Nanobody recognition of a Nif11-like leader peptide precursor

The surface this nanobody covers is mostly helical, with an arginine-bearing patch, a run of glutamates and a group of aromatic and aliphatic side chains. It belongs to a Nif11-like leader peptide family natural product precursor from Treponema primitia, and the sequence shown may be only one domain of that protein.

Target: MAMHSAIEFIDRIRRDRSFRIAGYSVNTPEQFSAWIKAAGYNFTAGEIDDAFRVILLKAADEEAAEEIKEIRQWYTLQAQGMRS

Starting nanobody: QVQLVESGGGSVQAGGSLRLSCAASGYTLIINIYGWFRQAPGKEREGVAALRTSSGKTYYADSVKGRFTVSLDNAKNTVYLQMNSLKPEDTALYYCAARPFGPSRILRPEEYDYWGQGTQVTVSA

Predicted complex (target, then binder):
């Protein structure tokens, strides 16, 4: 339960297509939270925010930085949800 | 839960033009990159062009630079590939593809998550 779990989650999203696609299919913030926990990840909103900042600061090039920003945007949309 | 449907393929003489369309539907808000790919008979699928929606940045294979232009109409959720100065070697089945986050290898087909069924482009000499 820590920032390292958030970093591992972000890395899994980047490298594992099947995991990423499962995440796209989740329709509510409650389902999204449950899916993350069922996959073995546990972190707070502050910890995932910090994880994105750390990973972004260490990005090797512009393309890597843009990918991280896009994952962050996607995470925010999934975690906050779209009302019906 | 993104669906992509290509259209606009057909036959044209060398030097001609075609515009392909890729209509995206479903949960398209999460898509940050669209790509166009093509596959000629007996060859591997190759990247042609891509557009990153967040920045408007475009990417092109060297073989099509200056001839092809990728664009997006956000209101219609439709990606276009304008193909000018077509050559017989452009003959292929053309695919639209999409992914929520733009990968580092933008023109590699294995990096994309959603795919259309393809539309045929045939360029005769």
């Amino acid at each position: 339960m820590a920032m390292h779990s958030a970093i591992e989650f972000i890395d899994r999203i980047r490298r594992d297509r099947s995991f990423r696609i499962a995440g796209y299919s989740v329709n509510t913030p409650e389902q999204f939270s449950a899916w993350i926990k069922a996959a073995g990840y546990n972190f707070t909103a502050g910890e995932i925010d910090d994880a994105f900042r750390v990973i972004l600061l260490k990005a090797a090039d512009e393309e890597a930085a843009e990918e991280i920003k896009e994952i962050r945007q996607w995470y925010t949309l999934q975690a906050q949800g779209m009302r019906s | 839960q993104v669906q992509l449907v290509e259209s606009g393929g057909g036959s044209v003489q060398a030097g001609g033009s075609l515009r392909l369309s890729c209509a995206a539907s479903g949960y398209t808000l999460i898509i940050n990159i669209y790509g166009w790919f093509r596959q000629a008979p007996g060859k591997e699928r190759e990247g042609v062009a891509a557009l990153r929606t967040s920045s408007g940045k475009t990417y092109y294979a060297d073989s099509v630079k200056g001839r092809f232009t990728v664009s997006l109409d956000n209101a219609k959720n439709t990606v276009y590939l304008q193909m000018n100065s077509l050559k017989p070697e452009d003959t292929a089945l053309y695919y639209c593809a999409a992914r929520p986050f733009g990968p580092s290898r933008i023109l590699r087909p294995e990096e994309y998550d959603y795919w259309g069924q393809g539309t045929q482009v045939t360029v005769s000499a």

All structures and outcomes here are computed, with no laboratory measurement behind them. Numbering is sequential along each chain and follows no antibody scheme.

At the outset, the binder's CDR3 lies against target Arg17, Arg20, Tyr24, Ile71 and Trp74, CDR2 faces Glu62, Glu63, Glu66 and Glu70, and CDR1 meets Glu70 and Trp74. Each variant is made from the baseline, the best design so far, and compared with it. Mutated residues are always the binder's, and their contact partners the target's.

1. N32L+E111K+Y112L+Y114R. Asn32 in CDR1 rests on Glu70. In CDR3, Glu111 and Tyr112 graze Arg20 and Arg17 respectively, and Tyr114 lies against Tyr24. The modelled interaction gets weaker, and no reliable pose emerges. Adding positive charge near the target's arginines is a plausible cause, though the mutations cannot be judged separately.

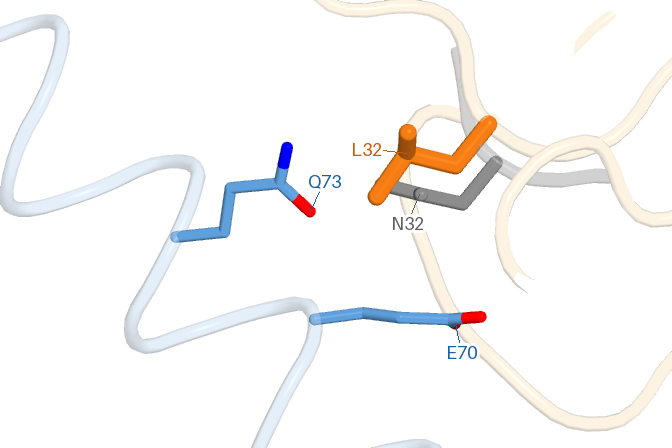
N32L beside target Glu70 and Gln73, with the old side chain gray, the new one orange and target residues blue, as in all close-ups. Throughout, dashed lines are the polar contacts of just the one model drawn; the text counts only contacts that most of the models share.

2. N32D+Y59A. Asn32 contacts Glu70, while Tyr59 in CDR2 leans on Glu63 and hydrogen-bonds to it. The pair is predicted to diminish binding, and the binder's placement becomes uncertain. Aspartate may be repelled by Glu70, and alanine cannot reproduce the tyrosine's contacts.

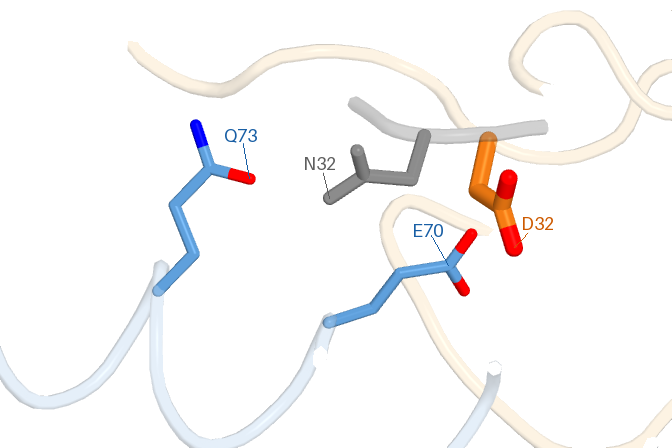
N32D with target Glu70 and Gln73.

3. L29W+I30V+D113Y. In CDR1, Leu29 has no consistent partner and Ile30 sits on Trp74. Asp113 in CDR3 forms salt bridges with Arg17 and Arg20, bonds to Arg17 through its backbone, and both hydrogen-bonds to and rests on Tyr24. The modelled interface holds about level, so the baseline stays. Trp29 reaches Leu77 and Met82 to Ser84, with a backbone bond to Gln73, while Val30 only brushes Leu77. Tyr113 lies on Ile21 and Tyr24 and bonds to Ser25. The added packing may offset the lost salt bridges.

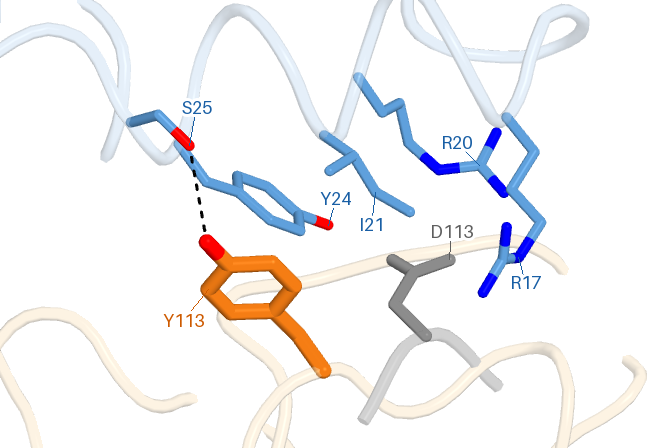
D113Y with target Arg17, Arg20, Ile21, Tyr24 and Ser25.

4. I30R+F101G+D113S. Ile30 touches Trp74, and Asp113 pairs with the two arginines. Phe101 in CDR3 nestles among Ile13, Arg20, Tyr24, Glu70, Ile71 and Trp74. Here the modelled interface deteriorates, leaving no dependable pose. Glycine would leave that largely hydrophobic pocket empty, a likely cost, although the other mutations may contribute.

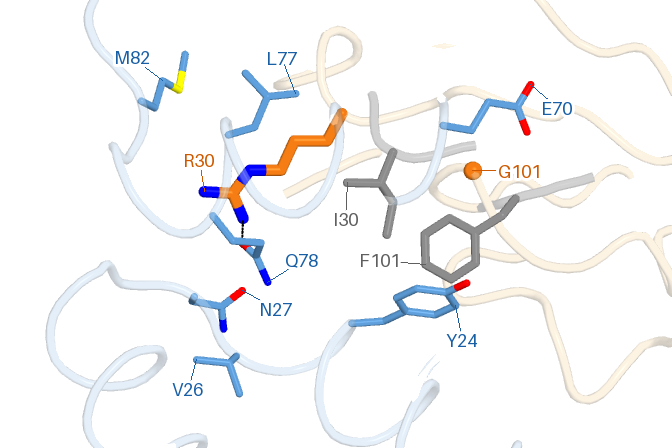
F101G and I30R with target residues including Tyr24, Glu70, Leu77 and Met82.

5. N32D+Y59G. The residues replaced are again Asn32, on Glu70, and Tyr59, on Glu63. The modelled interaction gets much weaker, and the complex is poorly defined. Only glycine in place of alanine distinguishes this from variant 2, so extra backbone flexibility at position 59 may explain the larger drop.

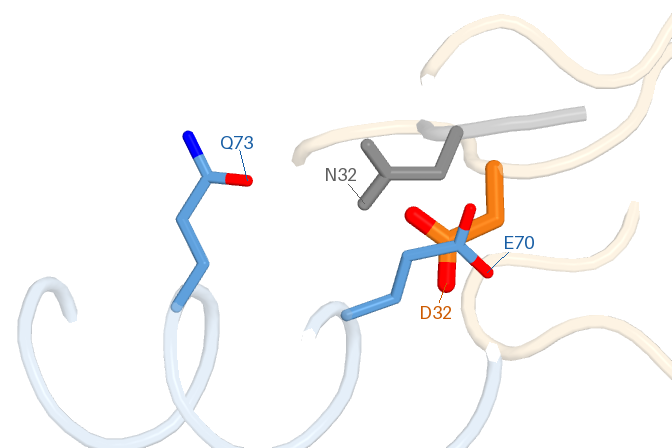
N32D shown against target Glu70 and Gln73.

6. R99S+D113T. Arg99 in CDR3 makes a salt bridge with Glu67 but also lies near the like-charged Arg20. Asp113 bridges to Arg17 and Arg20. These mutations are predicted to diminish binding, with no trustworthy pose. Any relief from repulsion seems outweighed by removing charge pairs at both positions with little packing to replace them.

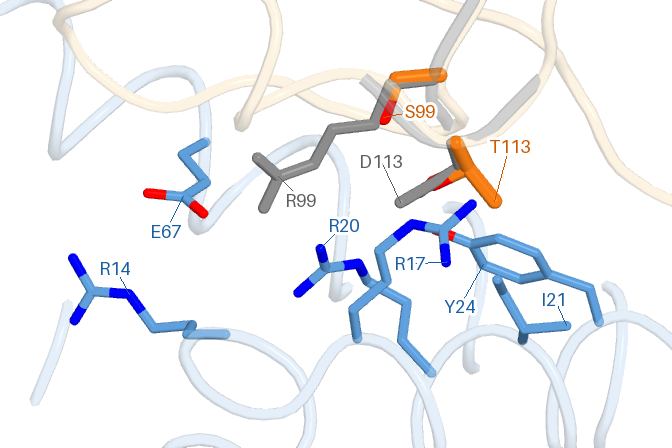
D113T and R99S, with the variant laid onto the earlier design's pose, near target Arg17, Arg20, Tyr24 and Glu67.

7. L29Y+Y112K. Leu29 lacks a steady contact, and Tyr112 only skims Arg17. Predicted binding is essentially unchanged, and neither mutation is kept. Tyr29 settles against Tyr24 and Trp74, Lys112 still skims Arg17, and binder Tyr114 picks up Ile21. The contacts do not explain why the extra packing brings no gain.

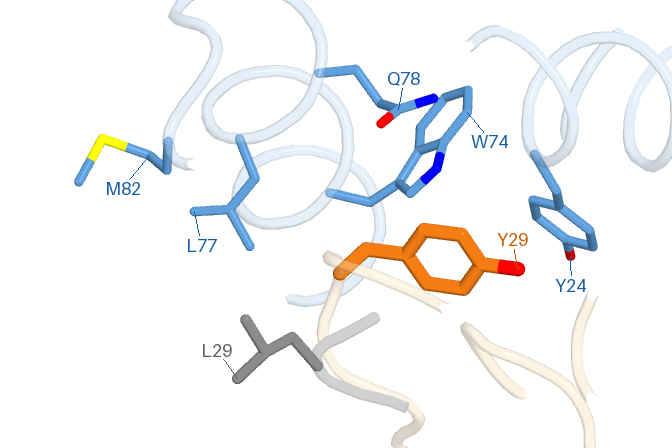
L29Y with target Tyr24, Trp74, Leu77, Gln78 and Met82.

8. Y27L+I106L. Tyr27 in CDR1 lightly touches Leu77, Gln78 and Met82, and Ile106 in CDR3 just reaches Glu63. The modelled interaction stays much the same, as does the baseline. Leu27 rests on Met82, Leu106 has no regular partner, and binder Gly102 loses its backbone bond to Glu70. Both mutated positions appear peripheral in this design.

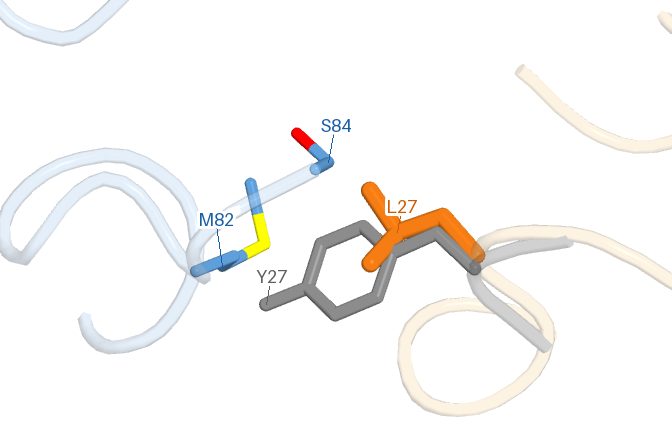
Y27L, with the old binder laid onto the new pose, beside target Met82 and Ser84.

9. R99E+F101T+E111D. Arg99 pairs with Glu67, Phe101 occupies the pocket lined by Tyr24, Ile71 and Trp74, and Glu111 brushes Arg20. The modelled interface deteriorates sharply, and no clear binding mode remains. Threonine is probably too small and polar for the pocket, and Glu99 could face repulsion from Glu67.

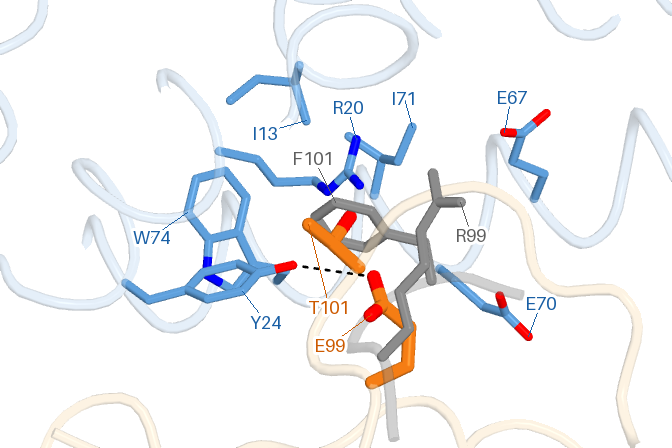
F101T and R99E with target residues including Arg20, Tyr24, Glu67, Ile71 and Trp74.

10. K57Y+Y59R+F101N+D113Q. Lys57 in CDR2 forms salt bridges with Glu62 and Glu63, Tyr59 bonds to Glu63, Phe101 fills the pocket, and Asp113 engages the arginines. The set is predicted to diminish binding greatly, and the pose is unresolved. Salt bridges are removed on both flanks while a polar amide replaces the central ring, so the loss may have several sources.

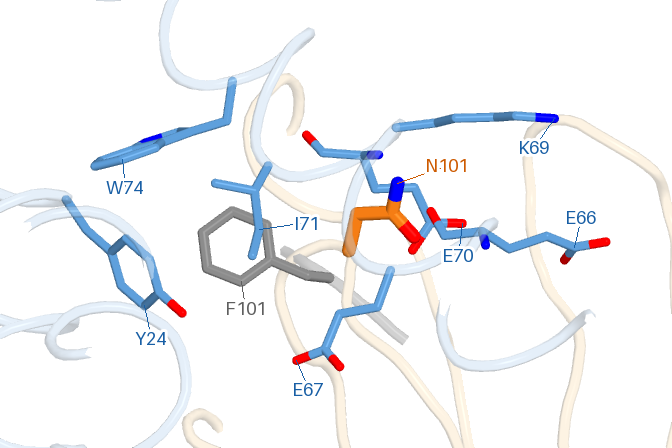
F101N, with the variant laid onto the earlier design's pose, near target Tyr24, Glu70, Ile71 and Trp74.

11. G102N+Y112D. Gly102 in CDR3 bonds to Glu70 through its backbone, and Tyr112 makes slight contact with Arg17. The modelled interaction becomes far weaker, with no convincing pose. Variant 8 loses that backbone bond without a net penalty, so crowding or an altered loop shape from asparagine is a likelier cause. Asp112 cannot be excluded.

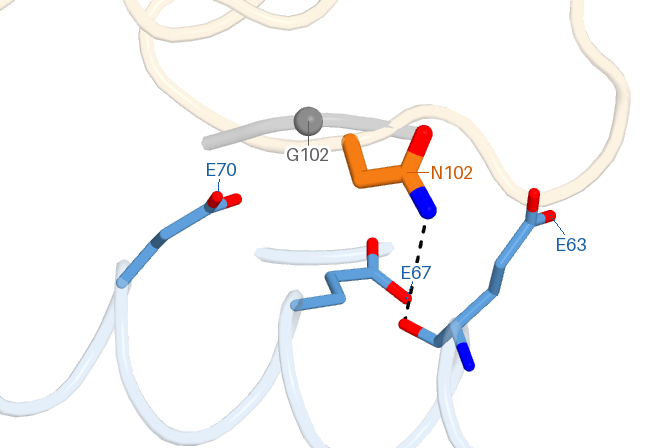
G102N with target Glu63, Glu67 and Glu70.

12. R52K+P100S+D113E. Arg52 in CDR2 bridges to Glu63 and Glu70 and lies along Glu66. Pro100 in CDR3 rests on Tyr24, and Asp113 pairs with Arg17 and Arg20. The modelled interface deteriorates and the pose is uncertain, although every charge is preserved. Lysine may span the glutamates less well than arginine, and serine gives up proline's rigidity and nonpolar face.

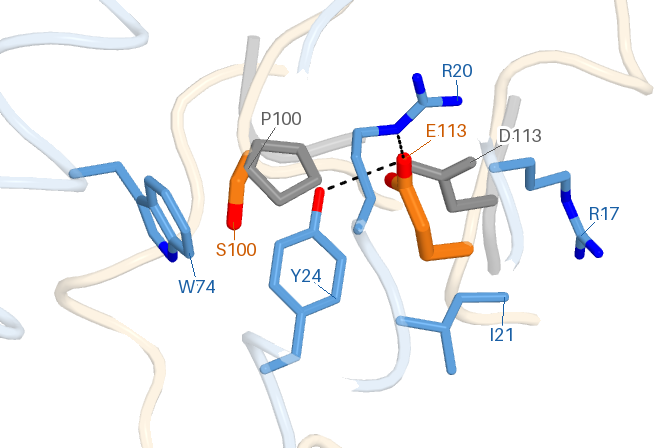
D113E and P100S with target Arg17, Arg20, Ile21, Tyr24 and Trp74.

13. Y59R+S104D. Tyr59 hydrogen-bonds to Glu63, which Ser104 in CDR3 only grazes. There is little change in predicted binding, and the starting design remains the baseline. Arg59 scarcely reaches Glu63, while Asp104 presses against it despite their like charges. Binder Arg52 loses its bridge to Glu63 and Gly102 its bond to Glu70, while binder Tyr27 gains packing on Met82. Contacts with Glu63 thus appear somewhat dispensable.

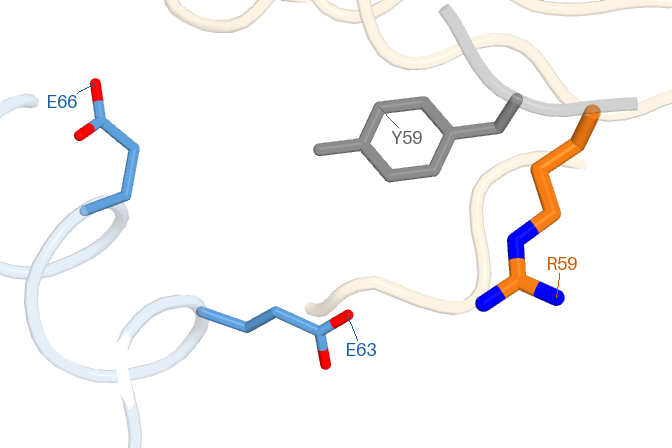
Y59R with target Glu63 and Glu66.

14. N32Y+F101I. Asn32 lies on Glu70, and Phe101 spans the pocket from Ile13 to Trp74. The modelled interaction gets stronger, and this variant becomes the baseline. Tyr32 keeps the Glu70 contact and adds a hydrogen bond to Gln73. Ile101 holds Tyr24, Glu70, Ile71 and Trp74 but gives up Ile13 and Arg20, and binder Arg99 bonds to the backbone of Arg14. Tyrosine's longer polar reach may help while isoleucine keeps the pocket hydrophobic, but neither is tested alone.

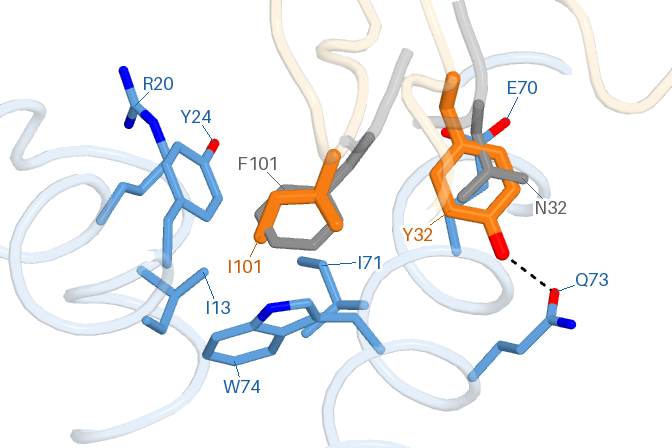
F101I and N32Y with target residues including Tyr24, Glu70, Ile71, Gln73 and Trp74.

15. I101F+S104V+Y112V+D113E. In the new baseline, Ile101 sits in the pocket, Ser104 brushes Glu63, Ala64 and Glu67, and Tyr112 grazes Arg17. Asp113 pairs with Arg20 and bonds to Arg17 and Tyr24. The combination is predicted to boost binding and is carried forward. Phe101 regains Ile13 and Arg20, Val104 lies against Glu63, Glu66 and Glu67, and the backbones of Val112 and binder Glu110 bond to Arg17. Glu113 retains Arg20 and Tyr24. Fuller CDR3 packing may outweigh the bonds to Glu63 that binder Lys57 and Tyr59 lose. D113E also occurs in variant 12, so its own effect is unclear.

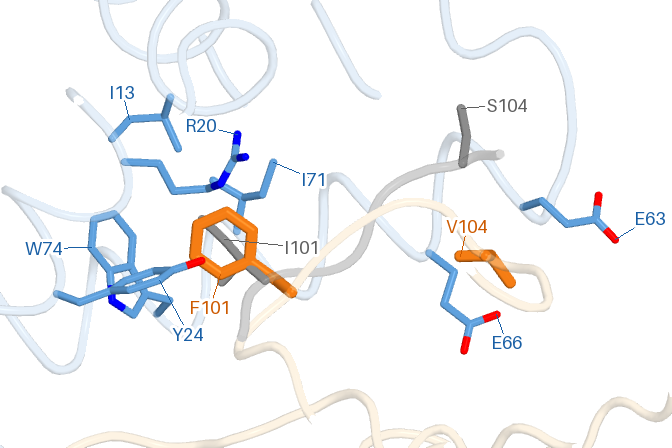
I101F and S104V with target residues including Ile13, Arg20, Tyr24, Glu63, Glu66 and Trp74.

16. I30P+E110I+E113K. Ile30 now rests on Leu77, Glu110 bonds to Arg17 through its backbone, and Glu113 engages Arg20 and Tyr24. The modelled interface deteriorates markedly, so variant 15 remains the baseline. The binder shifts: Pro30 touches Gln73 and Leu77, Ile110 just reaches Ile21, and Lys113 stays on Tyr24, bonding to its backbone, but loses the salt bridge. Removing two acids and adding a base beside the target's arginines probably explains much of the drop.

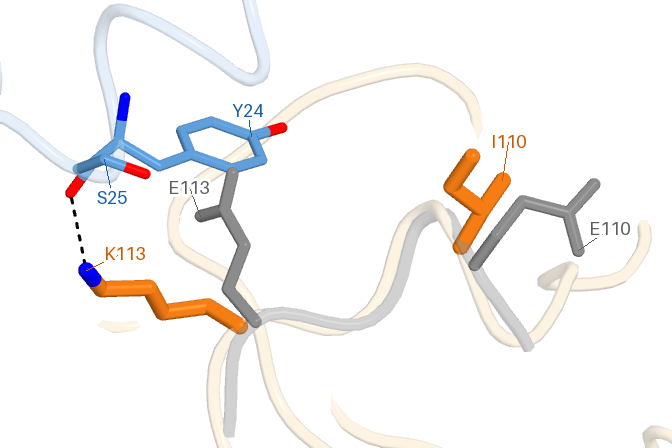
E113K and E110I, with the old binder laid onto the new pose, beside target Tyr24 and Ser25.

17. T28P+I30P+F101L. Thr28 in CDR1 skims Asn27, Ile30 lies on Leu77, and Phe101 fills the pocket. The modelled interface improves, making this the baseline. Pro28 rests on Arg83 and makes backbone hydrogen bonds with Ser84, and Pro30 keeps Leu77. Leu101 contacts Arg20, Tyr24, Ile71 and Trp74, with a backbone bond to Tyr24. Binder Tyr27 now lies on Tyr24 and bonds to Trp74, and binder Gln1 bonds to Ser25. The prolines may stiffen CDR1 in a useful shape. Since I30P is shared with variant 16, the mutations at 110 and 113 look more responsible for that loss.

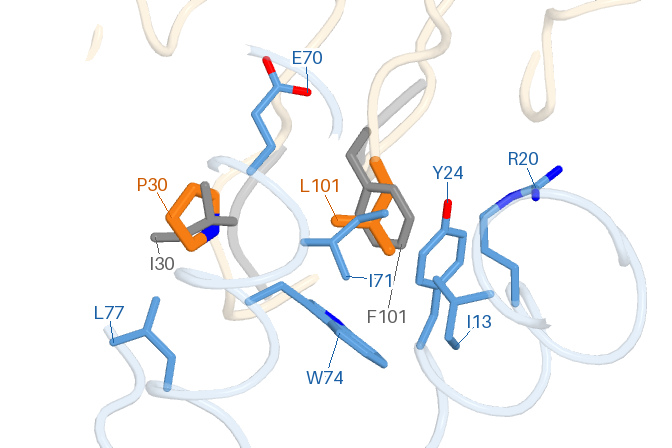
F101L and I30P with target residues including Arg20, Tyr24, Ile71, Trp74 and Leu77.

Variant 17 is the best design overall, with a confidently modelled interface and predicted binding far stronger than at the start. It carries T28P+I30P+N32Y+F101L+S104V+Y112V+D113E.

Final nanobody: QVQLVESGGGSVQAGGSLRLSCAASGYPLPIYIYGWFRQAPGKEREGVAALRTSSGKTYYADSVKGRFTVSLDNAKNTVYLQMNSLKPEDTALYYCAARPLGPVRILRPEEVEYWGQGTQVTVSA

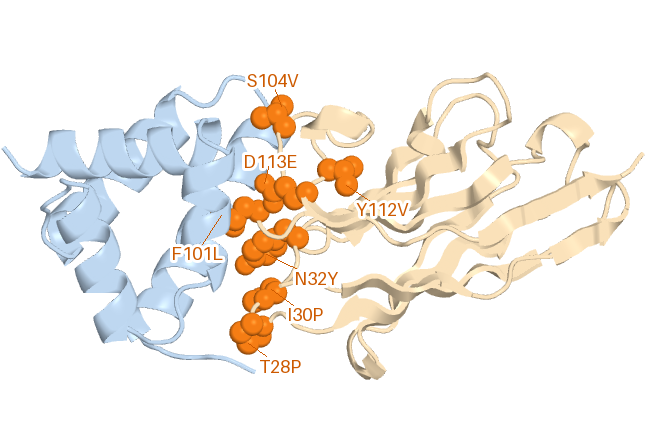
The whole final complex, with the target pale blue, the binder pale orange and side chains that differ from the start as orange spheres.

Because mutations always come in groups, the preferences of this target are inferences. The predictions favor a sizeable hydrophobic side chain at binder position 101, set among target Tyr24, Ile71 and Trp74. Phenylalanine, isoleucine and leucine all appear in improved variants, whereas glycine, threonine and asparagine appear only in weaker ones. They also favor keeping binder Pro100 and Tyr114 on target Tyr24, and Gly102 next to the pocket residue.

Around this core, the models prefer complementary charges: an acid at binder position 113 for target Arg20, although tyrosine is tolerated in one combination, and binder Arg52 for target Glu66 and Glu70. The best design also offers a tyrosine at 32 to target Glu70 and Gln73, a valine at 104 to the acidic helix, and prolines at 28 and 30, with CDR1 lying along target Leu77, Arg83 and Ser84. The predictions argue against a small or polar residue at 101, aspartate at 32 combined with a truncated side chain at 59, and trading CDR3 acids for lysine near the target's arginines.